Student: The target is a bacterial polymerase nucleotidyl transferase domain-containing protein: MIRSTIQKFVKSIGTVPIEIMKSAQRGDSFRSFNKKEVAALNEFKNALQKKAGREIRSVTLFGSKARGDYRKNSDIDMLAIVKHRKKAESVIYSIVAEILERYYVDLSVITYTENELENCYRKGSLFLREVERDGRVIWTGN

The starting design is a 66-residue minibinder: DALEIAKKDLERFERRGVFDDEDSAKPAKAQIIRRAAFLSKNPEEVEEYLRREYKRLYRKLKRRRR

Computed backbone of the complex, before any changes:
């Protein structure tokens, strides 16, 4: 039940390796991510792999960066589906803080527990529909 | 500056419509407060302070939309 709803949501969202950046595999300068941002996202994925344990189900990029918009000042927006809110947020915030310090890249992560996601998704959340439509899953856990 | 972190997060979440979903609005408030507190030197004190101040910040943002 809870896993079924989350599985449907995540399966409806495409996945793109960060080094590709978009399904089109473009190498020009008008891609939505610069080199620091790509490095920051790769480091974020690596840190999640080491530190997330069973607390983080998935992380999905959304918003203008996921759509491929070329604005330089666009936020990097991510949605994390988590099991236990406080434990997962502690892991996420420590990684985000390290990345901000090292790469000067601000990663904006919105967290939903599995129950919150199920309730909002079932009720037709416009925000979650946008994520489902435009998002790109960048990391999944167990 | 914990208050500025919270203001920035509030503006980001509002732009994305997170507060328009009834079931996500309260958890999103709690997340904004916890992140700002986590990044501060005195997390417990900052969290309590932000819980008192958050309503004022949120009301100011909502007035601008109307």
């Amino acid at each position: 039940m809870i896993r079924s709803t989350i599985q449907k949501f995540v399966k409806s969202i495409g996945t793109v390796p960060i080094e590709i950046m978009k399904s089109a595999q473009r190498g020009d300068s008008f891609r939505s991510f610069n080199k620091k941002e790509v490095a920051a996202l790769n480091e974020f994925k690596n840190a999640l792999q080491k530190k997330a344990g069973r607390e983080i189900r998935s992380v999905t990029l959304f918003g203008s960066k996921a759509r491929g918009d070329y604005r330089k000042n666009s936020d990097i927006d991510m949605l994390a589906i988590v099991k236990h809110r406080k434990k997962a947020e502690s892991v996420i915030y420590s990684i985000v803080a390290e990345i901000l310090e090292r790469y000067y890249v601000d990663l904006s992560v919105i967290t939903y527990t599995e129950n919150e996601l199920e309730n909002c998704y079932r009720k037709g959340s416009l925000f979650l529909r946008e994520v489902e439509r435009d998002g790109r899953v960048i990391w999944t856990g167990n | 500056d914990a208050l500025e972190i919270a203001k920035k997060d509030l503006e980001r979440f509002e732009r994305r419509g997170v507060f328009d979903d009834e079931d996500s609005a309260k958890p999103a408030k709690a997340q904004i407060i916890r992140r700002a507190a986590f990044l501060s030197k005195n997390p417990e004190e900052v969290e309590e302070y932000l819980r008192r101040e958050y309503k004022r910040l949120y009301r100011k943002l909502k007035r601008r939309r109307r």

Where do they meet?

Tutor: Binder helix 1 faces the target's acidic D75, D77 and D106. The following loop lies by target S125 and F127, and helix 2 runs past Y93 and the strand carrying I110, T111 and Y112. All structures and binding effects here come from prediction, not laboratory measurement.

Student: What does S24L+P27Y+Q31Y+E53R do in the first trial? Binder S24 touches target Y112, P27 touches E116, and Q31 hydrogen-bonds to Y93, T111 and the strand's backbone. E53 has no steady contact.

Tutor: It ranks far worse, with no reliable placement on the target. Bulkier side chains may crowd the strand, but no edit is isolated.

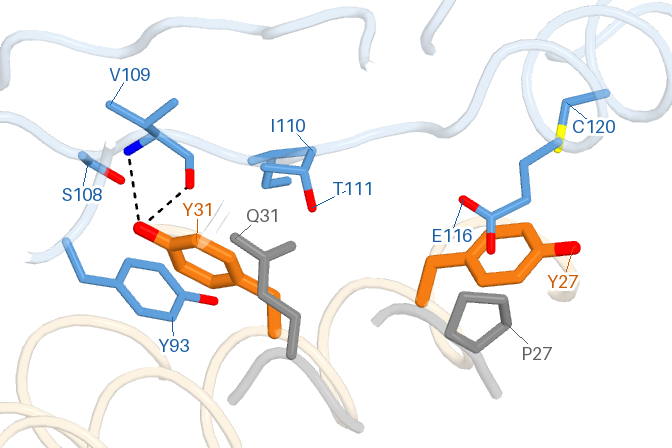
Q31Y and P27Y near target Y93, T111 and E116, with old side chains gray, new ones orange and target residues blue. The close-ups each come from a single predicted structure, whose polar contacts are dashed; the text counts only contacts that most of the models share.

Student: And Y58L, in binder helix 3, where the tyrosine has no steady target contact?

Tutor: It is predicted to bind more weakly, and its placement becomes uncertain. Contacts don't explain this; perhaps the tyrosine supports the binder's fold.

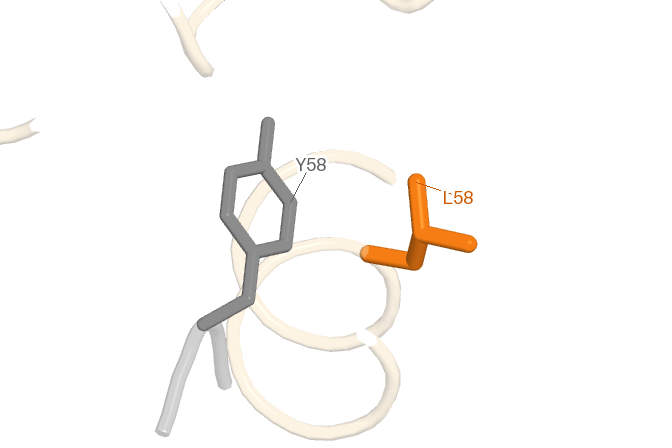
Y58L overlaid on the earlier pose, with no target residue nearby.

Student: What about R12D+F13V+D23N+Q31F? Binder R12 and D23 form salt bridges with target D106 and K123, F13 rests on I110, and Q31 bonds to the strand.

Tutor: The design ranks much worse and finds no convincing pose. Plausibly, an aspartate repels D106 while phenylalanine cannot replace the amide's hydrogen bonds.

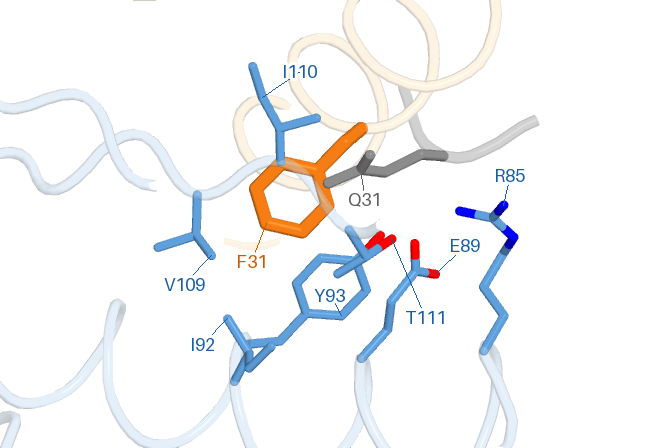
Q31F near target Y93, I110 and T111.

Student: Suppose R12I+D23K changes just those two salt-bridging residues?

Tutor: That is expected to reduce affinity sharply, and no dependable complex emerges. Isoleucine cannot pair with target D106, and lysine may repel K123; either could be responsible.

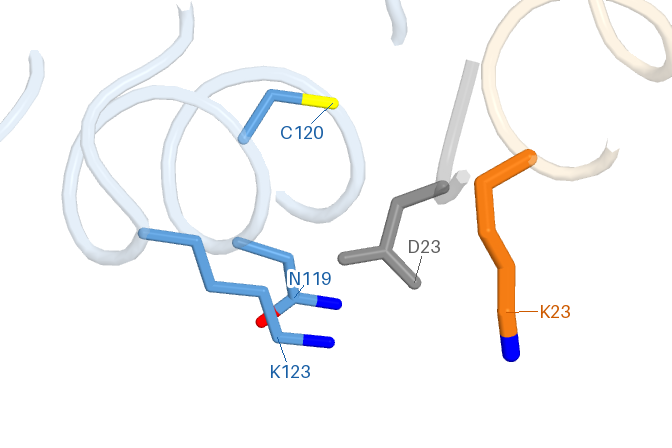
D23K overlaid on the earlier pose, near target N119 and K123.

Student: How about R16K+D21E+P27I+Q31N? Binder R16 pairs with target D75 and D77 and touches F62 and F127. D21 hydrogen-bonds to S125, P27 meets E116, and Q31 holds the strand.

Tutor: This is predicted to bind more tightly and becomes the best design so far. K16 keeps target F62 and D77, E21 adds backbone hydrogen bonds to L126 and F127, I27 reaches Y112, and N31 still bonds to T111. Extra packing and loop bonds may help, though the credit cannot be divided.

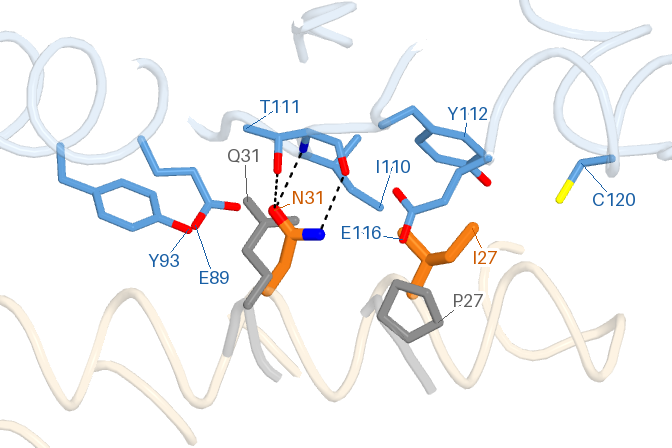
Q31N and P27I near target I110, T111, Y112 and E116.

Student: From there, R34I? The binder's arginine pairs with target E89 but also lies against the like-charged R85.

Tutor: It ranks far worse, leaving the pose in doubt. The lost salt bridge probably matters more than any repulsion relieved.

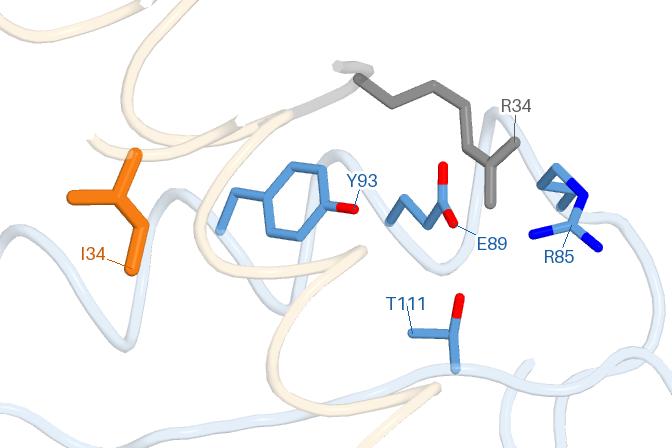
R34I overlaid on the earlier pose, near target R85 and E89.

Student: What of R12K? Binder R12 now touches target D75 and S108 as well as pairing with D106.

Tutor: The variant is predicted to bind worse. Lysine keeps D75 and the D106 bridge but loses S108, and binder N31 stops packing against T111. Arginine's broad, flat tip seems to offer more than charge alone.

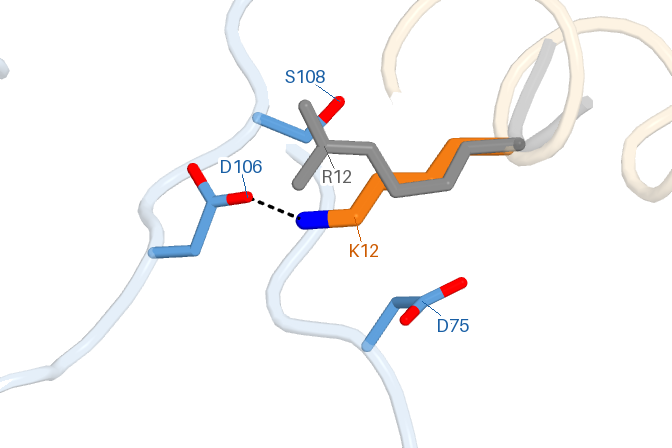
R12K near target D75, D106 and S108.

Student: And R15A, where the binder's arginine forms a salt bridge with target D75?

Tutor: It ranks about the same and is not kept. Alanine makes no steady contact, so that bridge appears dispensable, perhaps because binder R12 and K16 already face the acidic patch.

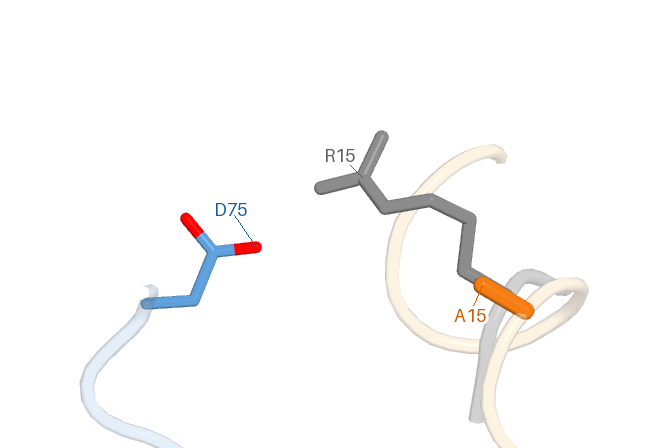
R15A near target D75.

Student: What happens with F13W+S24F+N31M+R35N? Binder F13 meets target I110, S24 grazes Y112, N31 bonds to T111, and R35 lies on Y93 while pairing with D106.

Tutor: Much weaker binding is predicted, with no trustworthy arrangement. Larger rings may not fit, and methionine lacks the amide's hydrogen bonding, but the causes are entangled.

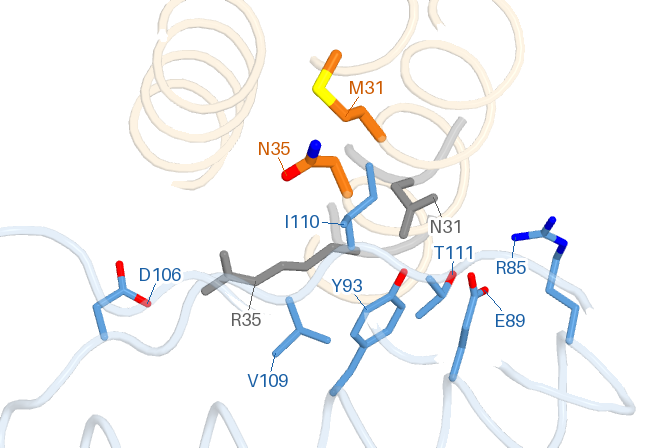
N31M and R35N overlaid on the earlier pose, near target Y93, D106 and T111.

Student: Consider K16R+E21D+I27P+K29R. Binder K16 pairs with target D77, E21 bonds to the S125 loop, I27 covers Y112 and E116, and K29 has no steady partner.

Tutor: It ranks far worse and has no settled pose. Three edits restore starting residues, so their value may depend on their neighbours, although K29R could also be responsible.

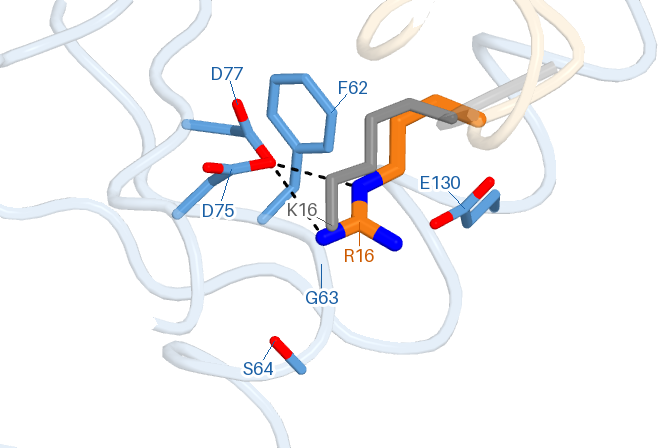
K16R near target F62, D75 and D77.

Student: What about V18K, where the binder's loop valine leans on target F127?

Tutor: This is expected to reduce affinity. Lysine still touches F127 and gains a salt bridge with E130, but binder K16 loses its packing against F62 and D77, and R12 against S108. The long side chain may unsettle helix 1.

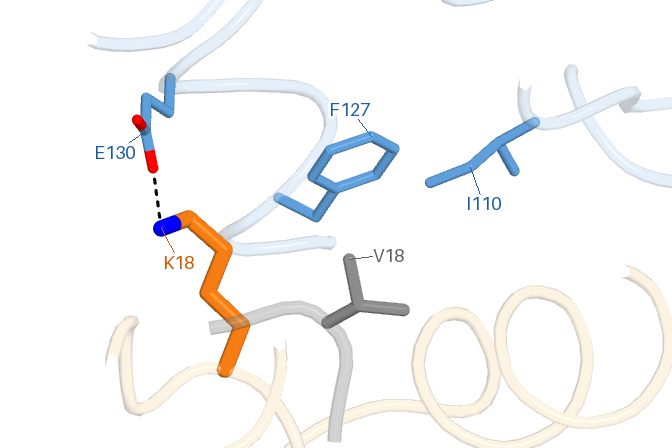
V18K near target F127 and E130.

Student: And V18A, at that same contact with F127?

Tutor: It is predicted to bind better and is now the best design so far. Alanine still touches F127, while binder E21 loses some hydrogen bonds, so the contacts don't explain the gain. A small residue may simply sit more comfortably here.

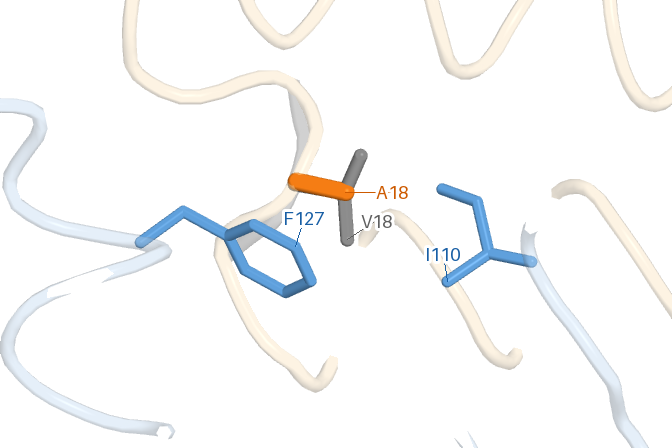
V18A near target I110 and F127.

Student: How does R15H+I27K fare? Binder R15 pairs with target D75, and I27 sits against Y112 and E116.

Tutor: It ranks much worse. H15 has no steady contact, and K27 touches the same residues without forming a bridge to E116. Since R15A is tolerated, suspicion falls on a charge replacing isoleucine's nonpolar packing, though histidine isn't cleared.

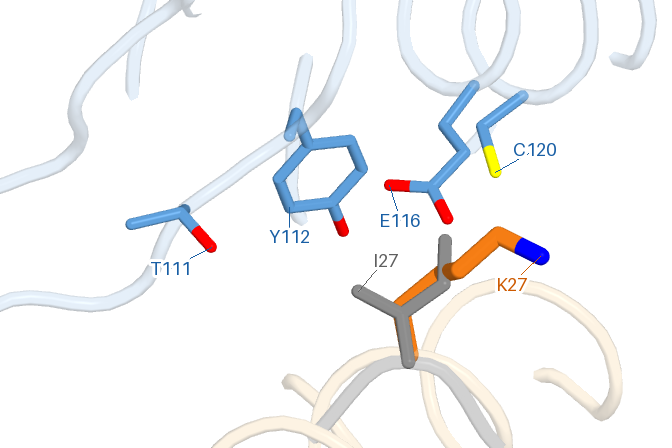
I27K near target Y112 and E116.

Student: And A18P+E21D+Y58L+R65A? Binder A18 touches target F127, E21 bonds to the L126 backbone, and the other two have no steady contacts.

Tutor: It is predicted to bind far more weakly, with no credible placement. Y58L already ranks worse on its own, and proline may distort the loop.

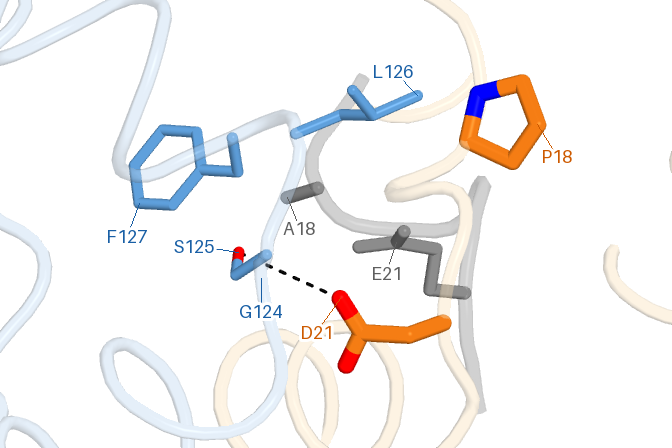
E21D and A18P near target S125, L126 and F127.

Student: What about F13E+G17N+I27V+R35Q? Binder F13 meets target I110, G17 brushes F127, I27 covers Y112 and E116, and R35 engages Y93 and D106.

Tutor: A large drop in affinity is expected, and the pose is unresolved. A charge against nonpolar I110 is one plausible cause, and losing the flexible glycine is another.

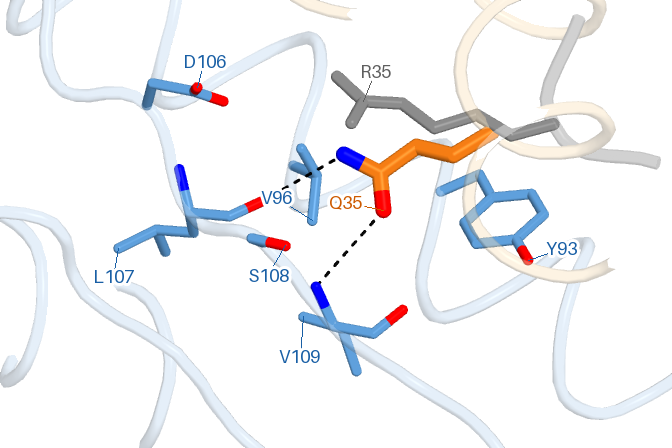
R35Q near target Y93 and D106.

Student: Then E21D+Y54L? Binder E21 lies against target S125 and L126, while Y54 in helix 3 has no steady contact.

Tutor: This ranks better, making it the best design so far. D21 hydrogen-bonds to S125 and the backbone of L126 and F127, and binder S24 gains contact with F127, although R35 loses its D106 bridge. The shorter acid may cradle this loop well, but it also appears in poorer combinations, and L54, still without target contacts, could act through the fold.

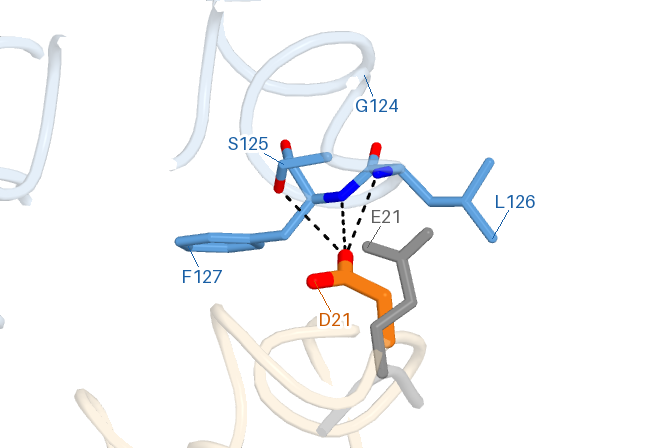
E21D near target S125, L126 and F127.

Student: What does F13I+N31M do? Both binder residues touch target I110, and N31 hydrogen-bonds to T111's side chain and backbone.

Tutor: The pair is predicted to bind far worse, without a reliable pose. Isoleucine may cover I110 poorly, and methionine cannot reproduce those bonds; neither is tested alone.

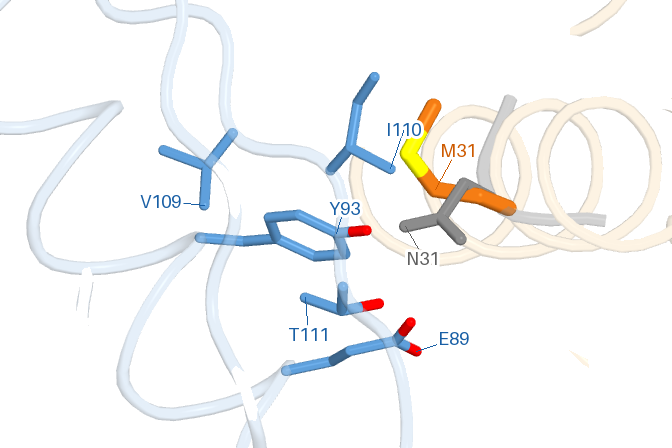
N31M near target I110 and T111.

Student: And A30G+K41E+K62R+R65A? None of these binder residues steadily touches the target.

Tutor: Together they are expected to enhance affinity, and they are kept. The new residues make no steady contacts either, so the reason is unclear; altered overall charge or helix positioning might contribute.

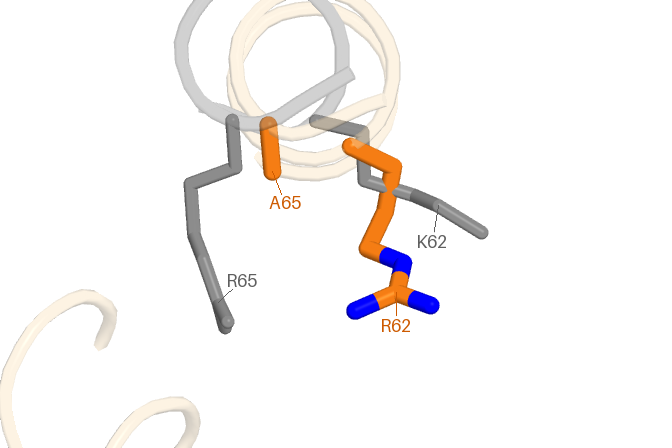
R65A and K62R, with no target residue nearby.

Student: Which design is best overall?

Tutor: That one, which ranks far better than the start and has a confidently predicted interface. It carries R16K+V18A+P27I+A30G+Q31N+K41E+Y54L+K62R+R65A, with position 21 back at aspartate: DALEIAKKDLERFERKGAFDDEDSAKIAKGNIIRRAAFLSENPEEVEEYLRRELKRLYRKLRRRAR

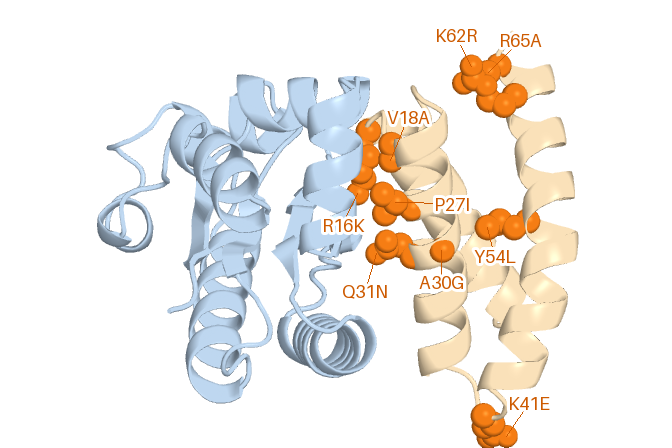
The final complex, with the target pale blue, the binder pale orange and changed side chains as orange spheres.

Student: So what does this target want from a binder?

Tutor: The predictions favor positive charge facing its acidic residues: arginine at binder position 12 for D75 and D106, arginine at 34 for E89, and lysine at 16 for D77. The bridge from binder R15 seems optional. At position 18, beside target F127, they favor small alanine over valine or lysine.

Less certainly, since the evidence comes from combined edits, they favor phenylalanine at 13 against target I110, isoleucine at 27 against Y112, asparagine at 31 bonding to T111, and aspartates at 21 and 23 for the S125 loop and K123. Binder R35 and F38 cover target Y93.

The predictions argue against bulky or nonpolar replacements at 24 and 31, a positive charge at 23 or 27, and leucine in place of Y58, even though that residue has no steady contact with the target.